Design review: a helical minibinder for a putative pre-16S rRNA nuclease

The starting design is a 63-residue minibinder that lays two helices against a putative pre-16S rRNA nuclease from Alphaproteobacteria. The target sequence may be a single domain of that protein.

Target: MDATNPAELAQFADALQGSGRLLGIDLGTKTIGLAISDENWAISSPVRTIKRTKFTPDVQAMLEFATAERVSGIVIGLPLNMDGSEGPRAQSSRAFARNLSRLTELPIQLWDESLSTSEALEGVSAKKAAQMKADGKLDALAASLILQGCCDAMRALPPR

Starting design: MLTEEEKRERKMRILKKIASYLIRKNEAVKNSKSLSEKDKKRLLSFNDKMIEVIEELFEELKR

Computed backbone of the complex, before any changes:
Amino acid sequence: MDATNPAELAQFADALQGSGRLLGIDLGTKTIGLAISDENWAISSPVRTIKRTKFTPDVQAMLEFATAERVSGIVIGLPLNMDGSEGPRAQSSRAFARNLSRLTELPIQLWDESLSTSEALEGVSAKKAAQMKADGKLDALAASLILQGCCDAMRALPPR
Amino acid sequence: MLTEEEKRERKMRILKKIASYLIRKNEAVKNSKSLSEKDKKRLLSFNDKMIEVIEELFEELKR
Repeated sequence: MDATNPAELAQFADALQGSGRLLGIDLGTKTIGLAISDENWAISSPVRTIKRTKFTPDVQAMLEFATAERVSGIVIGLPLNMDGSEGPRAQSSRAFARNLSRLTELPIQLWDESLSTSEALEGVSAKKAAQMKADGKLDALAASLILQGCCDAMRALPPR
Repeated sequence: MLTEEEKRERKMRILKKIASYLIRKNEAVKNSKSLSEKDKKRLLSFNDKMIEVIEELFEELKR
């Protein structure tokens, strides 16, 4: 997100009481990339990519992972078009976040990133990129970048 | 609305930012006092591979 609503992010940080492990999510059409942070929001790490099937079983699997890893909050990427406008992917991400919020008490933050990894990699022909896409590594990287950006912004918030 | 040249330049800017992030993350991983050596090696190996991919994509766009 090139621009962040400081009040919204501060509310997310307050819900976490100043620390807590975060789960980062990059929503693709066929995949969900996952990343996880440390409790102090210093480093995000890619975890894995899951294949999307249906909303409920996918979210159940994701929330089971979140419980096992003691996740305290969720960050979902909001993929803007290259010109900064919202397209169908951004609207789908908002819908996913709304539906997810009905299934968990964990606070959820959308992270609006105008410089999307998915858009930069669209139409890529490089052999290594195609292999890493097939392995799910690009989606997990995308999730970790989204999560790291949010983590950096939360660490930069004024003292509460 | 973006022209094709503007779209290309925007993609190059994104790739530069990703590469800068991965380089900074590698330094943070190397200096971490909380990560195991196994975890450090895993993250560094992943990040190095991603840097190679990003550099290839950047050069492809420059042509």

All structures and effects on binding described here come from computational prediction, and none is measured.

On the binder's first helix, I14, L15, I18 and Y21 form a largely nonpolar stripe against target L115, T117, A120, L145 and Q148, while binder K25 hydrogen-bonds to the backbone of target S44. On the second helix, F46, M50, V53 and L57 cover target P46, L121, V124, M132, L138 and L141, and binder glutamates lie near target K128. Each candidate is made from, and compared with, the best design so far, called the reference. Edits always name binder residues.

Candidate 1. L15M changes a leucine on the first helix that rests against target A120. Were the binder to take on this edit, the predicted result would be a loss of binding. The candidate has no reliable modelled placement, so its contacts cannot be read. A compact, branched leucine may cover the small alanine better than a more flexible methionine does. The starting design remains the reference.

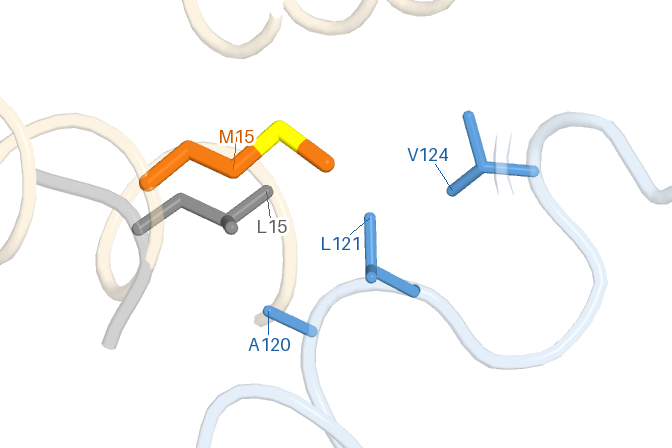
L15M near target A120, L121 and V124, with the old side chain in gray, the new one in orange and target residues in blue. In every panel, a dashed line is a polar contact in that particular model; only those that persist from model to model count as bonds in the text.

Candidate 2. E52D shortens a glutamate on the second helix that forms a salt bridge with target K128. In the model, the edit appears to be neutral. Aspartate keeps the charge but only grazes the lysine. Since the bridge goes at no evident cost, this particular pairing probably contributes little. The edit is not carried forward.

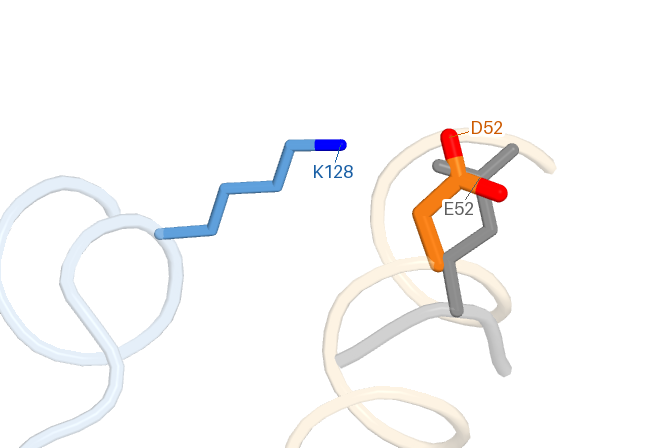
E52D beside target K128.

Candidate 3. I18L replaces an isoleucine in the middle of the first helix, where it meets target T117 and L145. This edit is predicted to leave binding about as it is. Leucine keeps the contact with L145 and gives up T117, which suggests that an aliphatic side chain of this size serves with either branching pattern. The reference keeps I18.

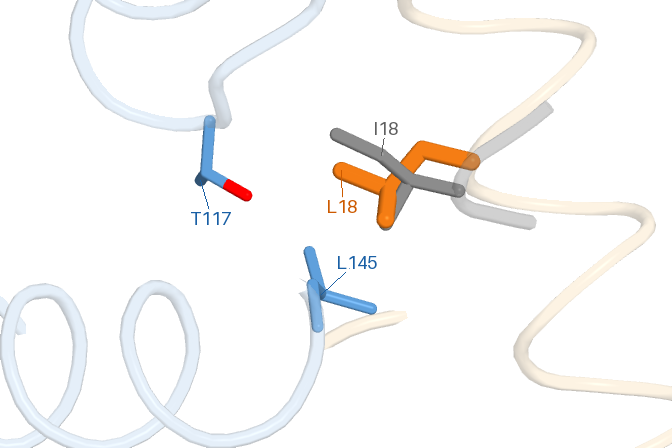
I18L with target T117 and L145.

Candidate 4. L57M alters a leucine late in the second helix that sits against target L121 and V124. The computed verdict is neutral. Methionine holds both contacts and also reaches target A129, while binder F46 loses its contact with target L141. This greasy patch seems to accept either sizeable nonpolar side chain. L57 stays.

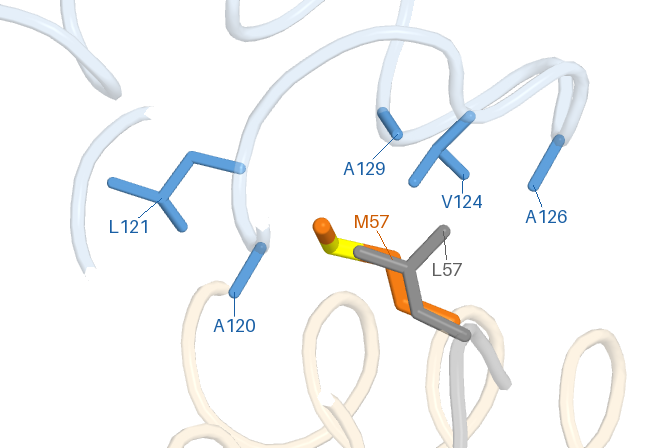
L57M among target A120, L121, V124, A126 and A129.

Candidate 5. N31A removes an amide at the end of the first helix, from a residue with no lasting contact with the target. By prediction, this is probably a neutral change. Alanine makes no consistent contact either, so the interface has little to gain or lose. The reference is unchanged.

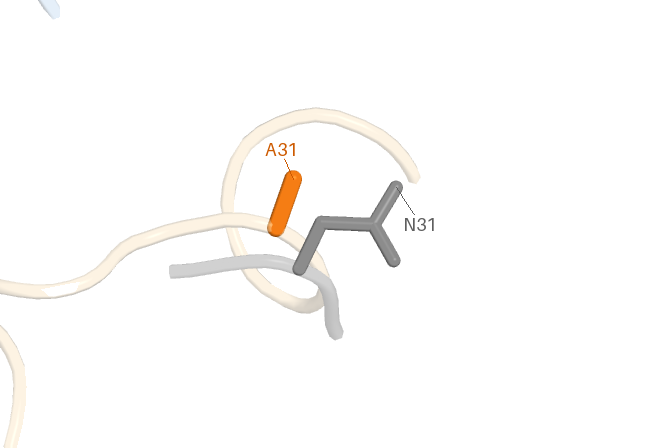
N31A, with no target residue close enough to be drawn.

Candidate 6. L22F puts an aromatic ring on the first helix in place of a leucine that only brushes target L141. If the binder adopted it, the expected result would be weaker binding. The complex can no longer be modelled with confidence. A light contact need not mean spare room, and the ring may crowd the target or the binder's own second helix, though there are no contacts to confirm this. The edit is dropped.

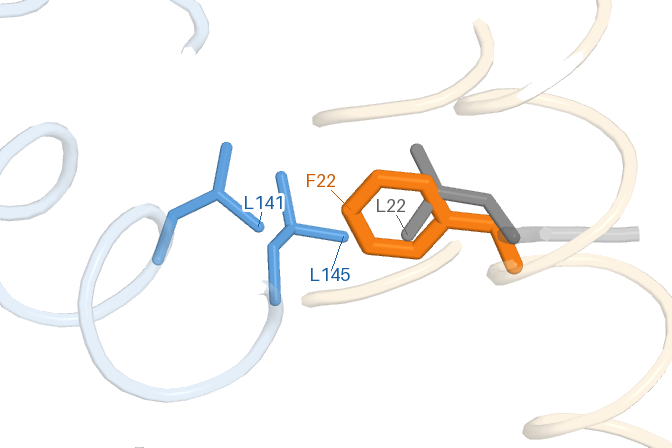
L22F near target L141 and L145.

Candidate 7. F46Y adds a hydroxyl to a phenylalanine on the second helix that lies against target P46, K137 and L141. In the prediction, the edit appears to compromise binding. No dependable bound arrangement emerges. One plausible reason is that the hydroxyl enters a close, mostly nonpolar site where it has neither space nor a hydrogen-bond partner. The reference keeps F46.

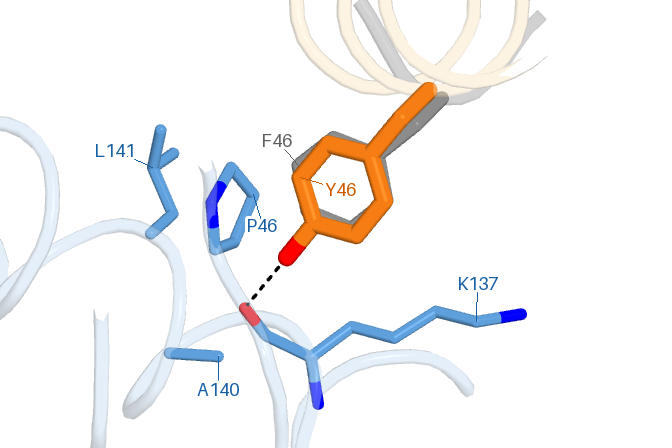
F46Y with target P46, K137, A140 and L141.

Candidate 8. L2F enlarges a leucine in the binder's N-terminal loop that touches target M82. The edit is expected to leave binding essentially unchanged. Phenylalanine meets the same methionine and picks up no other partner, as might be expected at a peripheral site with room for either residue. It is not retained.

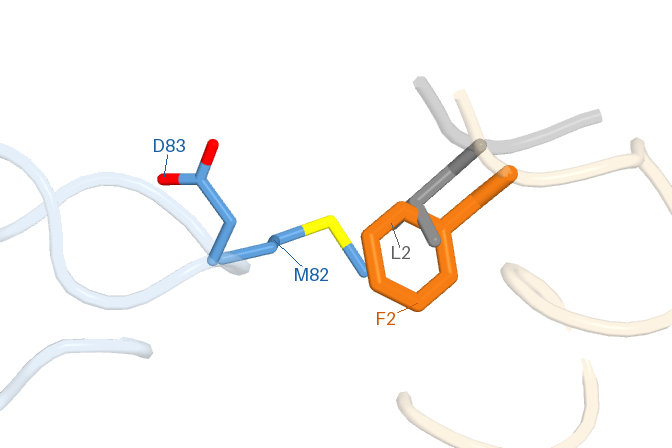
L2F beside target M82 and D83.

Candidate 9. E56L makes a nonpolar residue of a second-helix glutamate that lies along target K128. The predicted verdict is a loss. The binder's position on the target becomes uncertain, so the cause can only be inferred. Glutamate can both lie against a lysine's carbon chain and complement its charge, whereas leucine offers only the former. E56 stays in the reference.

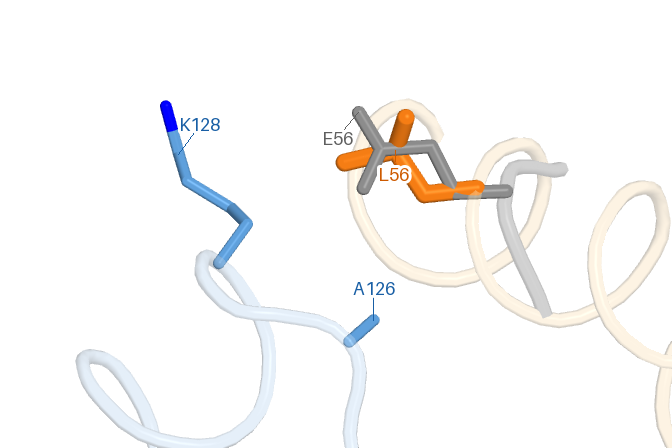
E56L near target A126 and K128.

Candidate 10. V53Y introduces a large aromatic residue on the second helix, where valine touches target K128, A129 and M132. The model suggests this is probably neutral. Tyrosine retains only M132 of those partners. Its larger surface may make up for the others, but the contacts do not settle why the exchange comes out even. The reference keeps V53.

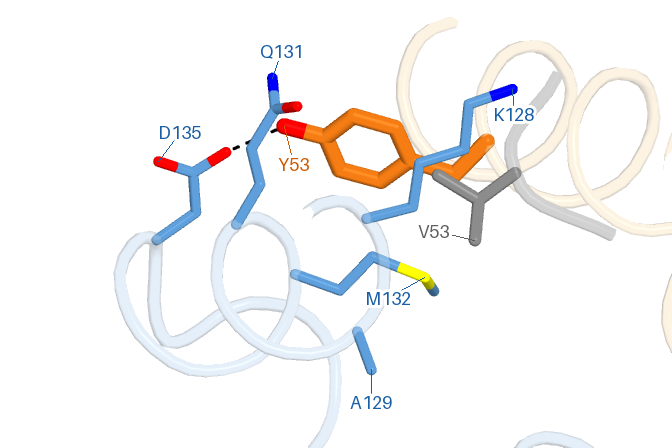
V53Y with target K128, A129, Q131, M132 and D135.

Candidate 11. F46L returns to the phenylalanine that contacts target P46, K137 and L141, this time with a smaller aliphatic residue. Were the binder to carry it, binding would be predicted to fall. As with tyrosine, the model finds no trustworthy placement. Together the two candidates suggest a site suited to a flat, wholly nonpolar ring, which leucine underfills and tyrosine matches poorly. The starting design is still the reference.

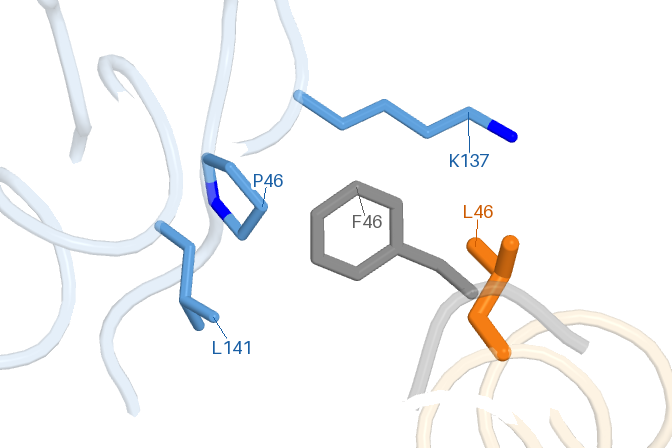
F46L with target P46, K137 and L141.

Candidate 12. A28R places a long, positively charged side chain late in the first helix, where alanine makes only glancing contact with target I43. Computationally, the edit appears to boost binding. Arginine lies against I43, hydrogen-bonds to the backbone of target A42 and forms a salt bridge with target D152. It also comes near the like charge of target R155, but the new interactions seem to outweigh any repulsion. This candidate becomes the reference.

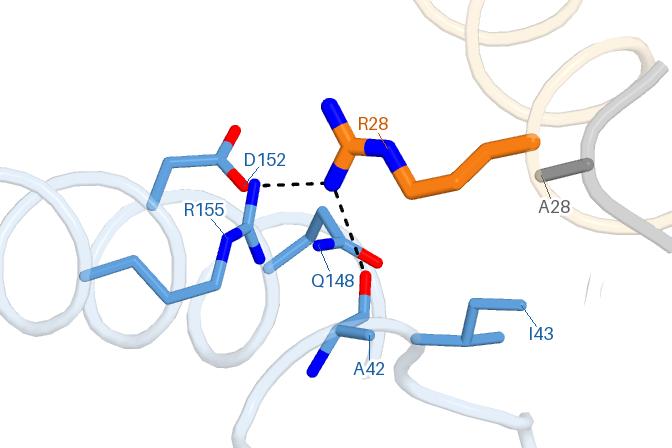
A28R among target A42, I43, Q148, D152 and R155.

Candidate 13. R28Q exchanges that arginine, with its contacts to target A42, I43 and D152, for a shorter, uncharged polar residue. This edit is predicted to weaken binding. Glutamine only skims I43 and makes neither the hydrogen bond nor the salt bridge. Binder I14 gains a contact with target L115, which evidently does not compensate. With both alanine and glutamine behind arginine, the site likely needs reach and positive charge, and polarity alone is insufficient. R28 is kept.

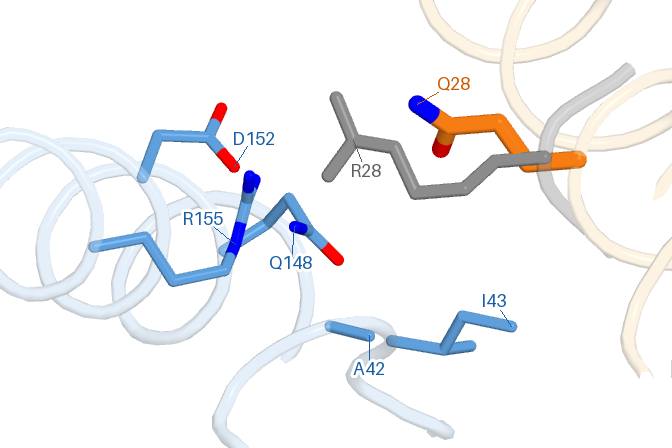
R28Q among target A42, I43, Q148, D152 and R155.

Candidate 14. K11R changes a lysine early in the first helix that, in the reference, hydrogen-bonds to the backbone of target E122. The computed verdict is a large gain. Arginine bonds instead to the backbone of target E119 and lies across A120, E122 and G123. Contacts shift elsewhere too: binder I18 gains target L115, M50 gains K137 and V53 gains L138, while binder I14 loses target A120, M50 loses M132 and E52 loses its bridge to K128. The charge is the same, so the benefit probably comes from arginine's length and broad guanidinium group, perhaps helped by a resettling of both helices. The design with R11 and R28 is the new reference.

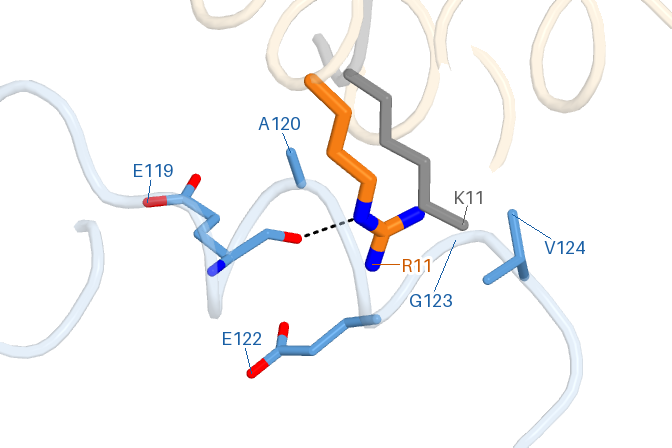
K11R with target E119, A120, E122, G123 and V124.

Candidate 15. L57A trims a leucine that now contacts target A120, L121, V124 and M132. The predicted result is probably a poorer binder. Alanine loses all of these and touches only target K128. Some nonpolar contacts appear elsewhere, including binder V53 with target M132, but binder R11 loses its hydrogen bond to target E119, and binder E56 and E60 lose contact with target M132 and K128, respectively. Given that methionine is tolerated here in the starting design, the likely requirement is enough nonpolar bulk to cover the patch. The reference keeps L57.

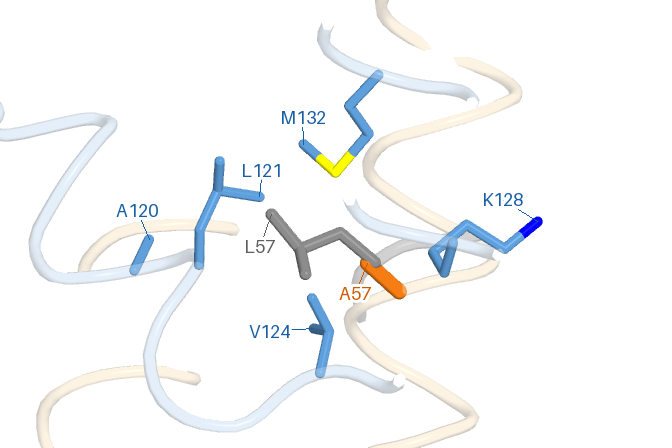
L57A among target A120, L121, V124, K128 and M132.

Candidate 16. I18F substitutes a ring for the isoleucine that now sits against target L115 and L145. Were the binder to take it on, the expected result would be a large loss of binding. Phenylalanine keeps both partners and adds target L138, L141 and A142, and binder K17 and Y21 form new polar links to target E113 and S44. However, binder R11 loses its hydrogen bond to target E119, L15 leaves target A120, and K17 leaves target L115. Since leucine is tolerated in the starting design, excess size is the likely problem: the ring may wedge into the interface and shift the first helix, so extra contacts do not mean a better fit. The edit is not kept.

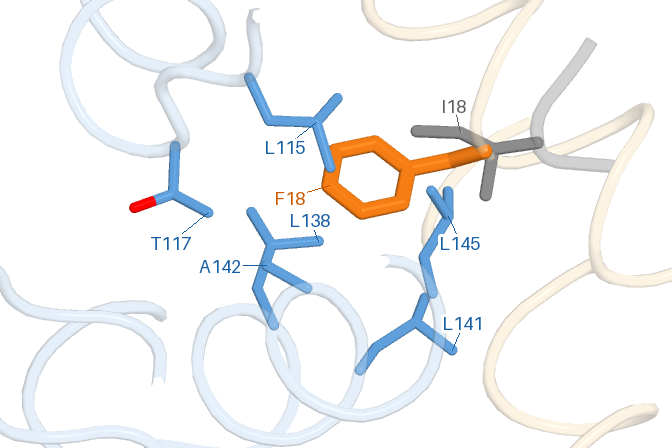
I18F among target L115, T117, L138, L141, A142 and L145.

The best design overall is candidate 14, which carries A28R and K11R and is predicted to bind far better than the starting design, with a confidently modelled interface.

Final design: MLTEEEKRERRMRILKKIASYLIRKNERVKNSKSLSEKDKKRLLSFNDKMIEVIEELFEELKR

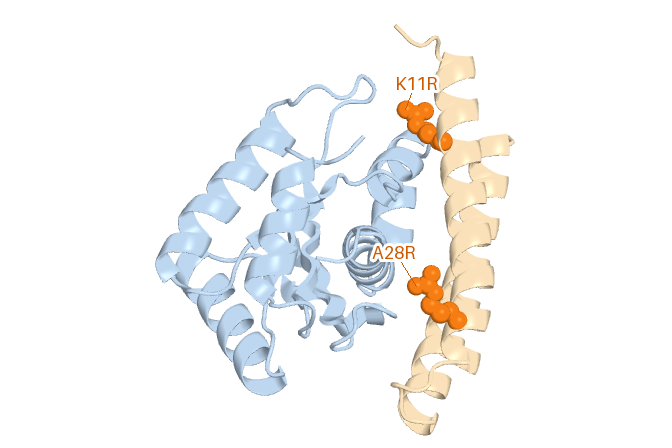
The whole final complex, with the target in pale blue, the binder in pale orange and the side chains that differ from the start as orange spheres.

For this target, the predictions favor a closely fitted nonpolar center with an arginine toward each end of the binder's first helix. R11 engages the target from E119 to G123, and R28 reaches the target's A42 backbone, I43 and D152. In the center, they favor leucine at binder position 15 against target A120, isoleucine or leucine at 18 against L145, phenylalanine at 46 against P46, K137 and L141, and leucine or methionine at 57 over L121 and V124. Glutamate is preferred to leucine at 56, beside target K128. Binder positions 2, 31, 52 and 53 tolerate the substitutions tried, with no predicted benefit.

The changes to avoid, on these predictions, are phenylalanine at binder positions 18 and 22, methionine at 15, tyrosine or leucine at 46, and trimming 57 to alanine. The arginines are best left in place, since the shorter side chains examined at 11 and 28 are all predicted to bind less well.